# Fitting a nanobody to a DUF7683 protein

When exposed hydrophobic side chains lie beside acidic ones on a protein's strands, a binder has to cover the greasy patches without burying a charge that lacks a partner. That was the problem facing a nanobody against a DUF7683 domain-containing protein from Enterobacteriaceae. All structures and outcomes here were computed, and none was checked by experiment.

Target sequence: MIVYSIDVYSKTDELLLYEIIISQRNVAALYDIMGISDEDEADFSHGIGVYNINEKQARLLEKLIGKIFYSEDLIFQLSGGEL

Starting nanobody: QVQLQESGGGLVQPGGSLRLSCAASGFTVSGYSMSWVRQAPGEGREWVSYITFGNGDTYYADSVKGRFTIARDNVKNTLYLLMDSLKSDDTAVYYCARRDPPKLGQPRAPREPVWGQGTQVTVSS

Co-folded model of the target and the binder:
């Protein structure tokens, strides 16, 4: 089973600061928000790859998960992995 | 050597409670996001709960929300799952797991997650 997260990094040292776990009921909406092409759908569904989250996508993700997290001082990526 | 060892499972009646433990060695539980997952007979693995590294934010599957609590004890380097109001649907082998962190611009390493042998929870009258 693949679990997706919003990974939050410091711009200063590029270290992971924290992650926000995406609930399974919200995973289907990630495809449209992140613009996953038909070509990349299989990889994305297996947790393969890492995706930058721009401000527009971050605001959509905030609405999806019900939590405000965006800051221009941080770097956001979406990734998946088992467990 | 990174290792996880689950314990605390058993047979319990519906409505009962259990506390599962996951002793970690070779790493510090507070430095990683940790999870509980379960697998019922003939089914795939279902994630149950997360606790994130550092800040300790907690997440629960809808099926267990309000009944289960994930916690960690940094002194004992141990992860817990406190289970209340148990139902027959909670019958499964329970595993704790360490979530591999990503690095900026890199995917997580393609390897099996670190977990233990599991502990059996059986909810039956």

Each variant was built on the working design, the best so far, and its replacements were carried forward only if it improved on that design.

## F53->Y/L104->I

Binder F53, in CDR2, rested on target L16, L17 and Y18, while CDR3's L104 met target Y9, E14, I75 and Q77. For binding, the pair was predicted to be neutral. Y53 kept only target L16, and I104 lost target Q77 but gained a backbone hydrogen bond to Y9. Both sites appeared to tolerate similar side chains.

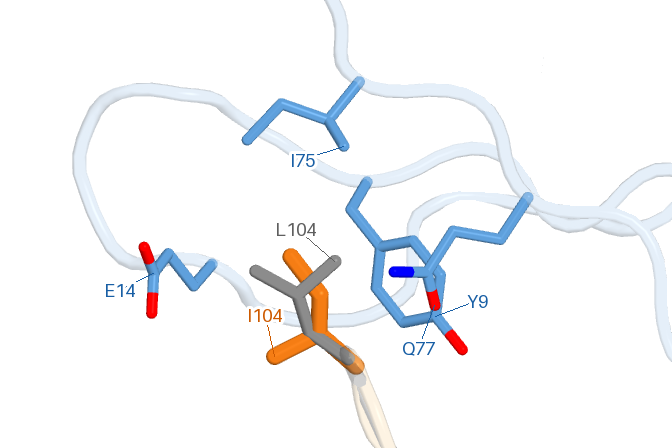
L104->I beside target Y9, E14, I75 and Q77, with the old side chain gray, the new one orange and target residues blue. The close-ups each come from a single predicted structure, whose polar contacts are dashed; only those that persist from model to model count as bonds in the text.

## K103->L/Q106->L

In CDR3, K103 grazed target Y9 and Q77, and Q106 grazed target V50. With two leucines, the binder was expected to bind less avidly. They only brushed target Y9 and V50, so the replacements probably added greasy surface without burying it.

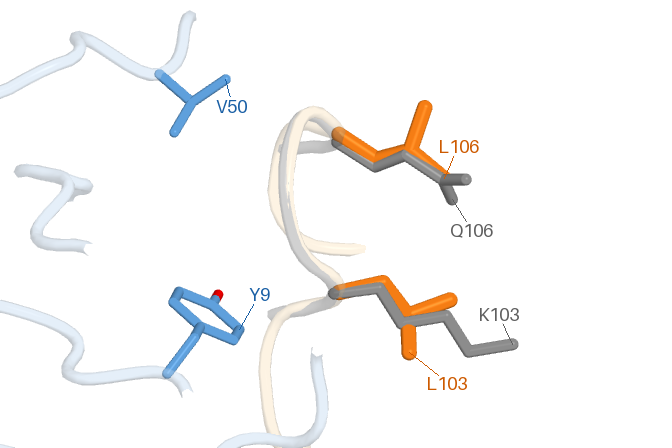
K103->L/Q106->L with target Y9 and V50.

## P113->G

Binder P113, late in CDR3, lay against target E82 and L83. Carrying glycine, the binder was predicted to bind like the working design. G113 made no lasting contact, and the salt bridges from binder D57 and D62 to target K67 and R25 disappeared. Gains elsewhere, including binder P101 against target L16, may have compensated.

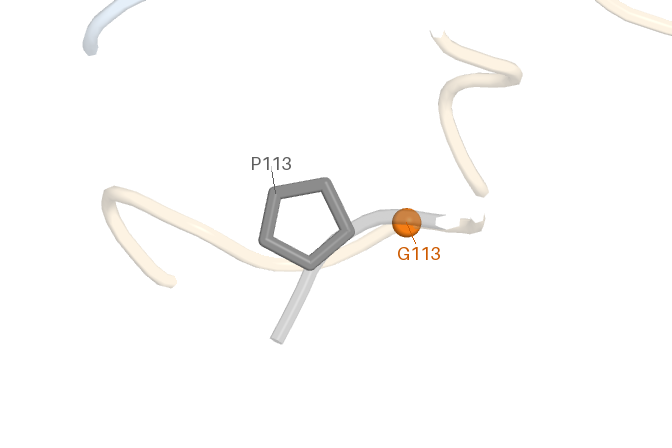
P113->G, with the old binder laid onto the new pose.

## R99->Y

CDR3's R99 formed a salt bridge with target E19 and hydrogen bonds to target S5 and the backbone of V3 and L83. The replacement was detrimental to predicted binding. Y99 merely leaned on target L83, probably because a neutral ring could not reproduce arginine's charge and spread of hydrogen-bond donors.

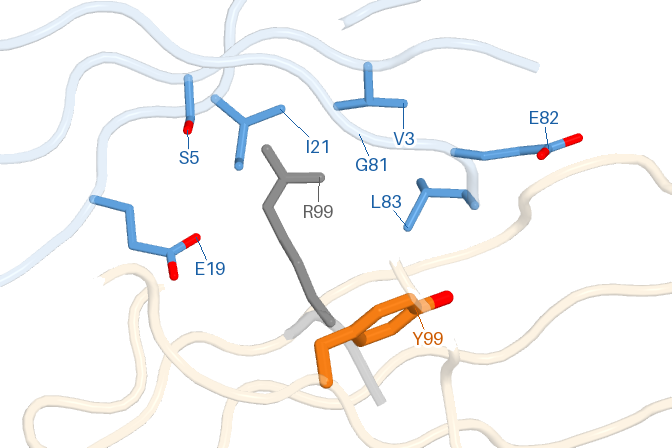
R99->Y among target residues including V3, S5, E19 and L83.

## P102->E/L104->I

In CDR3, P102 sat against target D7, and L104 against target Y9, E14, I75 and Q77. With both replaced, the binder was expected to bind far less avidly. No reliable binding arrangement emerged. Glutamate might have been repelled by target D7, or the loop might have needed proline's stiffness, but P102->E was never tried alone.

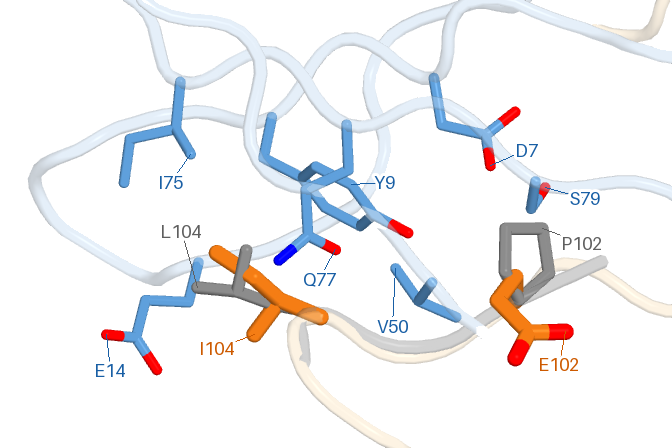
P102->E/L104->I with target residues including D7, Y9 and E14.

## Y50->R/Y59->F

Both CDR2 tyrosines touched target I21, and binder Y50 also met target V3 and hydrogen-bonded to the L83 backbone. Carrying this pair, the binder was predicted to bind far worse than the working design. Its placement was too uncertain to read contacts from. A charge beside hydrophobic residues was a plausible cause, though the lost hydroxyl at 59 could have mattered too.

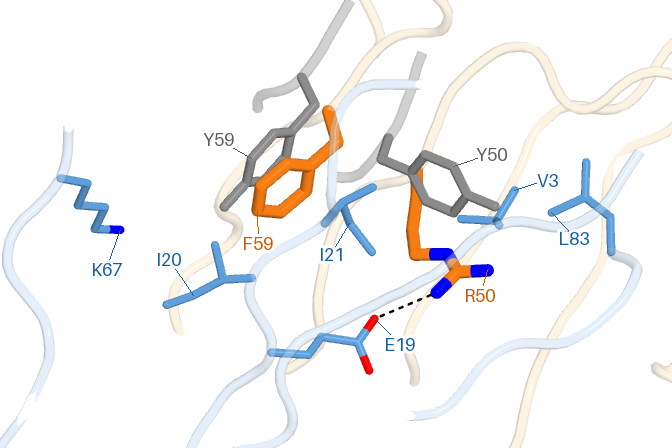
Y50->R/Y59->F with target residues including V3, I21 and L83.

## P113->E

Glutamate replaced the binder proline that rested on target E82 and L83. In modelled binding, this was detrimental. E113 only skimmed target E82, and binder R99 lost its hydrogen bonds to target V3 and S5. Since glycine had been tolerated, repulsion between the glutamates seemed a likelier cause than the missing proline.

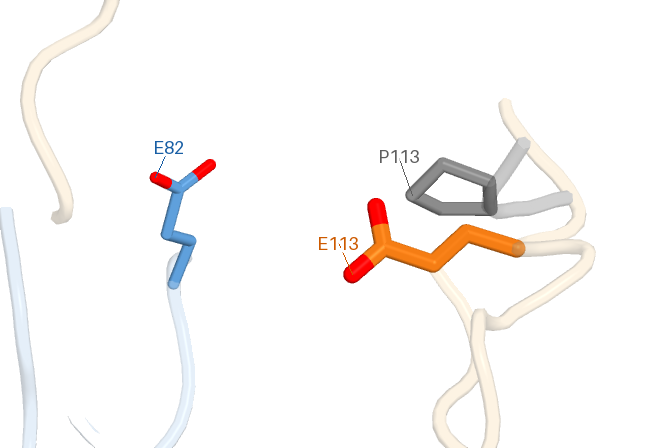
P113->E near target E82, with the old binder laid onto the new pose.

## T52->E/R108->Y

CDR2's T52 grazed target E19 and I21, while CDR3's R108 formed salt bridges with target D7 and E19 and hydrogen bonds with S5 and S79. With these replacements, the binder was expected to hold the target less tightly. E52 gained contacts with target I20 and I21, but Y108 found no steady partner. Removing a positive charge and adding a negative one probably suited this acidic surface poorly.

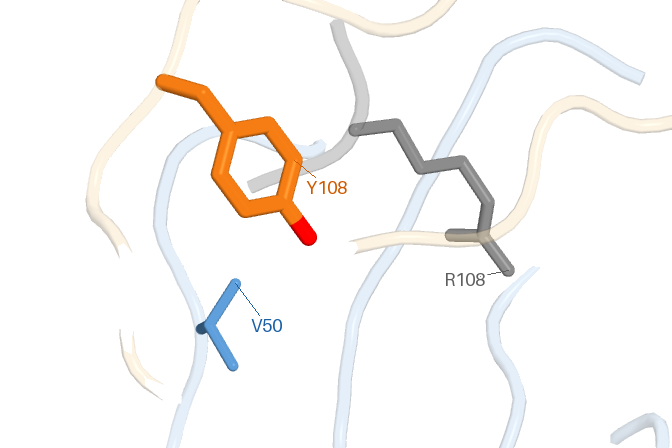
R108->Y near target V50, with the old binder laid onto the new pose.

## K103->L/P113->Q

Binder K103 lightly touched target Y9 and Q77, and binder P113 lay on target E82 and L83. Carrying both replacements, the binder fell below the working design in predicted binding. L103 brushed target Y9, and Q113 had no stable contact. Binder R99 lost its polar links to target V3, S5 and E19, suggesting that the cost arose partly beyond the edited positions.

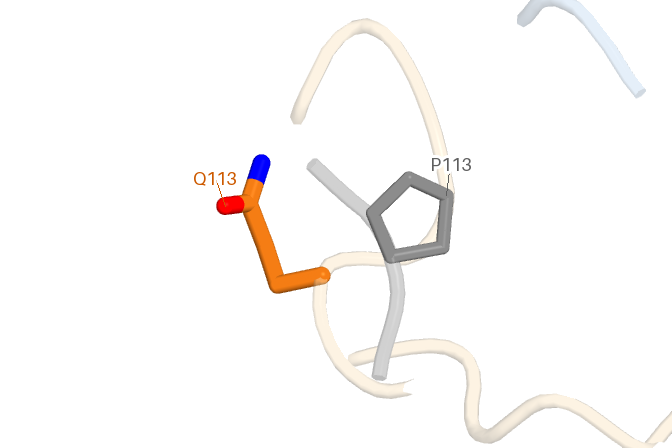
P113->Q, with the old binder laid onto the new pose.

## P101->L/L104->F

In CDR3, P101 just reached target L16, while L104 covered target Y9, E14, I75 and Q77. As far as computed binding went, the pair was neutral. L101 settled against target L16, and F104 kept leucine's partners. There was apparently room for larger side chains, but little reward.

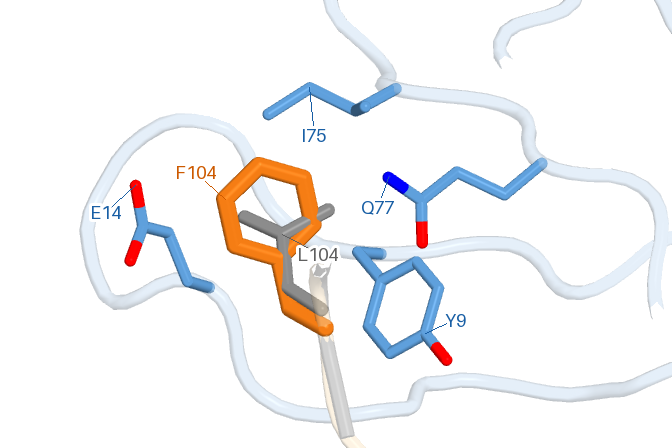
L104->F with target Y9, E14, I75 and Q77.

## F53->A

This replacement removed the binder ring that covered target L16, L17 and Y18. With alanine, the binder was expected to bind less avidly. A53 made no lasting contact, suggesting that a methyl group was too small to cover this hydrophobic patch.

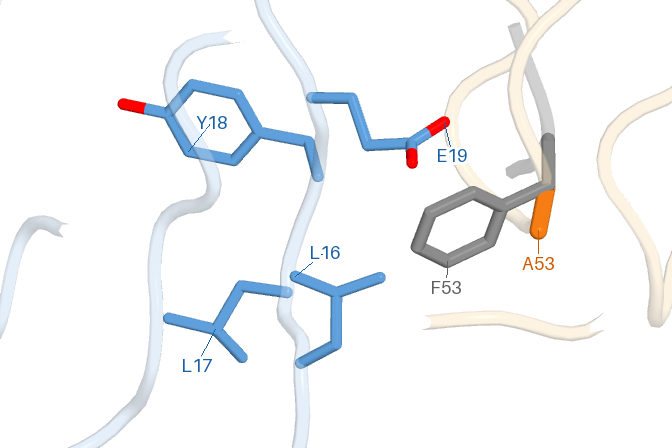
F53->A with target L16, L17, Y18 and E19.

## D57->G/R108->N

CDR2's D57 paired with target K67, and binder R108 with target D7 and E19. Carrying two neutral residues instead, the binder was predicted to bind worse than the working design. G57 lost contact, while N108 hydrogen-bonded to the backbone of target G49. The missing salt bridges probably mattered, though neither replacement was isolated.

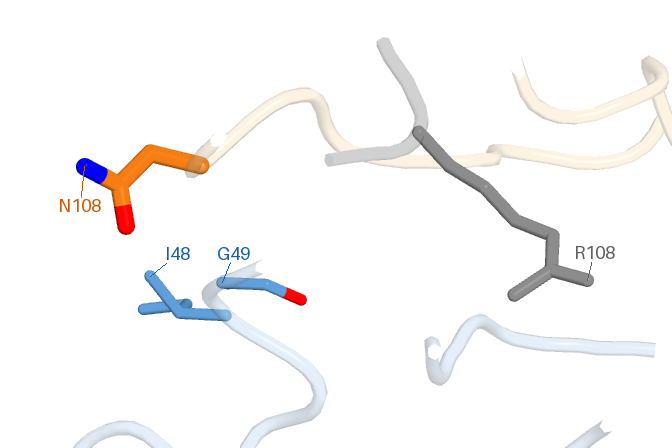
R108->N near target I48 and G49, with the old binder laid onto the new pose.

## F53->Q/Y59->Q

Binder F53 lay across target L16, L17 and Y18, and binder Y59 against target I21. The glutamines were detrimental to predicted binding. Q59 kept target I21 and added a hydrogen bond to its backbone, but Q53 only skimmed its patch. As with alanine, poor hydrophobic coverage at 53 was a plausible cost.

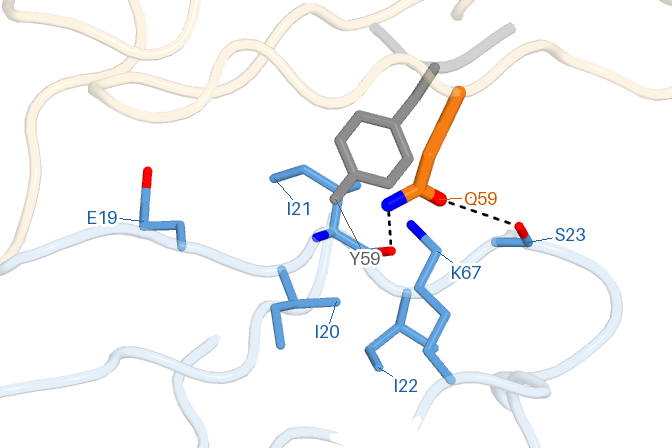
Y59->Q with target residues including I20, I21 and K67.

## T52->S

Binder T52 made only glancing contact with target E19 and I21. With serine, the binder was expected to bind much as before. S52 hydrogen-bonded to the backbone of target E19, and binder N55 met target Y18. The new bond may have done little more than replace one to water.

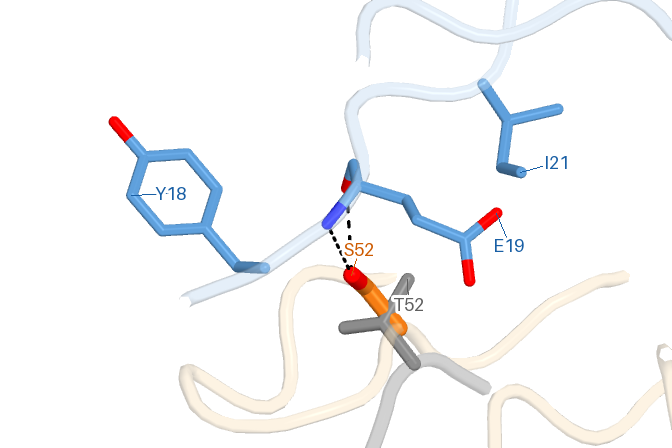
T52->S with target Y18, E19 and I21.

## Y50->L

Binder Y50 pressed against target V3 and I21 and hydrogen-bonded to the L83 backbone. Carrying leucine, the binder was predicted to bind better than the working design, until then still the starting sequence, and took its place. L50 kept only target I21, while binder P102 gained target L16. The contacts did not readily explain the gain, though a compact nonpolar residue may have fitted more easily.

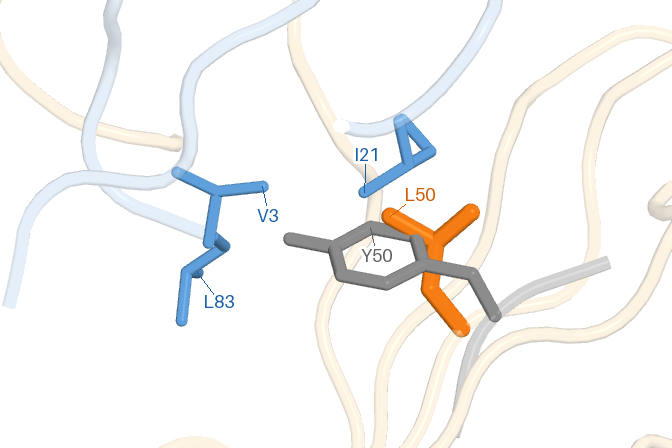
Y50->L with target V3, I21 and L83.

## F53->I/P113->Y

In the L50 design, binder F53 still covered target L16, L17 and Y18, but binder P113 had no steady partner. For predicted binding, the pair was beneficial, and both replacements were kept. I53 met target L16 and Y18, and Y113 reached target G81 and L83. The nanobody shifted, bringing framework R45 onto target L83 and framework W47 onto target I21. Better coverage of the target's C-terminal end may have helped, but either replacement could have driven the gain.

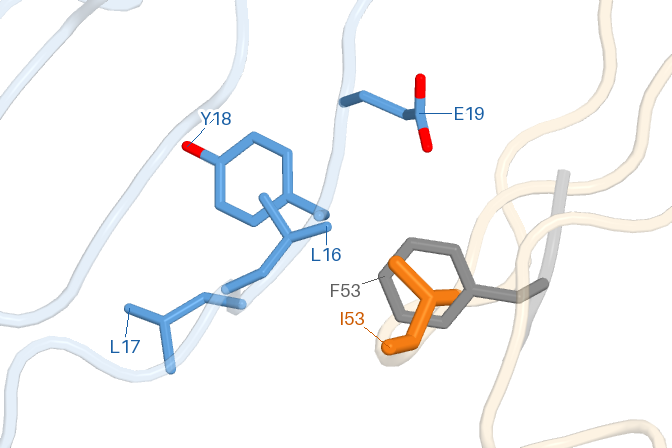
F53->I with target L16, L17, Y18 and E19.

## I53->L/P110->K

Binder I53 touched target L16 and Y18, while CDR3's P110 made no lasting contact. With this pair, the binder was expected to bind more avidly, and it became the working design. L53 recovered target L17, K110 lay against target I48, and binder A109 formed a backbone-to-backbone hydrogen bond with target G49. Leucine's shape, a loop freed from proline, or both may have improved the fit.

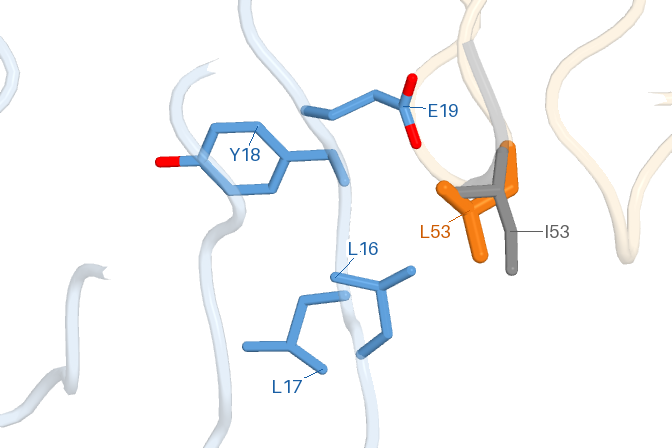
I53->L with target L16, L17, Y18 and E19.

## L53->F/D57->S

Binder L53 covered target L16, L17 and Y18, and binder D57 paired with target K67. Carrying these replacements, the binder was predicted to bind worse than the working design, so they were dropped. F53 kept the patch and added target E19, but S57 lost contact, and binder S33, T52 and N55 gave up contacts with target E19 or Y18. Crowding by the ring or the missing salt bridge could have been responsible.

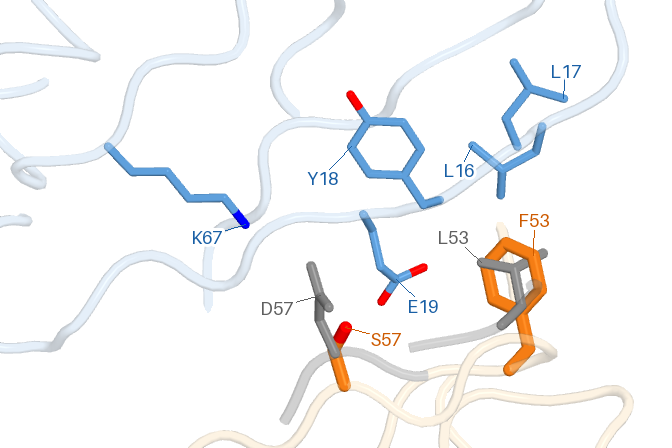
L53->F/D57->S with target L16, L17, Y18, E19 and K67.

## What the target wants from a binder

The best design carried Y50->L/F53->L/P110->K/P113->Y. It had a confidently modelled interface and was predicted to bind far better than the start.

Final nanobody: QVQLQESGGGLVQPGGSLRLSCAASGFTVSGYSMSWVRQAPGEGREWVSLITLGNGDTYYADSVKGRFTIARDNVKNTLYLLMDSLKSDDTAVYYCARRDPPKLGQPRAKREYVWGQGTQVTVSS

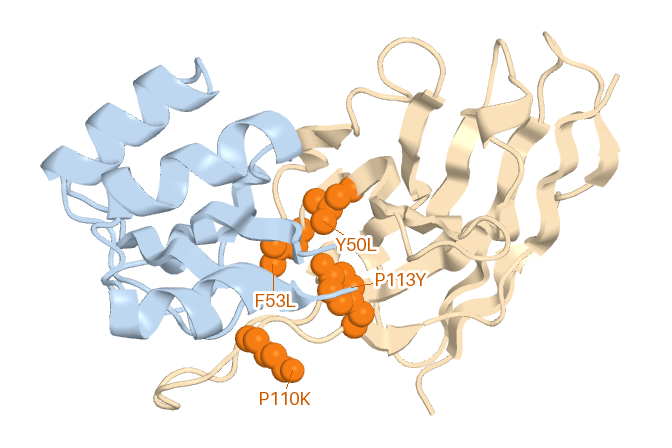
The final complex, with the target pale blue, the binder pale orange and side chains that differ from the start as orange spheres.

The predictions favored arginines facing the target's acids. Binder R99 held target E19, S5 and the V3 backbone. The site formed by target S5, D7, E19 and S79 was occupied by binder R108 at the start and by binder R111 at the end, when R108 paired with target D43 instead. Binder D57 and D62 met target K67 and R25, although one variant lost both bridges without a net cost.

Around these charges, the predictions favored well-fitted hydrophobic contact: binder L50 on target I21, binder L53 across target L16 to Y18, and binder Y113 joining framework V37, R45 and W115 around target L83. Binder K110 added contact with target I48. Of the retained replacements, only Y50->L was tested alone.

The predictions argued against alanine at binder position 53, tyrosine at 99 and glutamate at 113. Paired replacements also cast doubt on arginine at 50, glutamine at 53, glutamate at 102, leucines at the barely engaged 103 and 106, and removal of R108. Overall, they favored keeping the target's acids paired and placing nonpolar side chains where they had a patch to cover.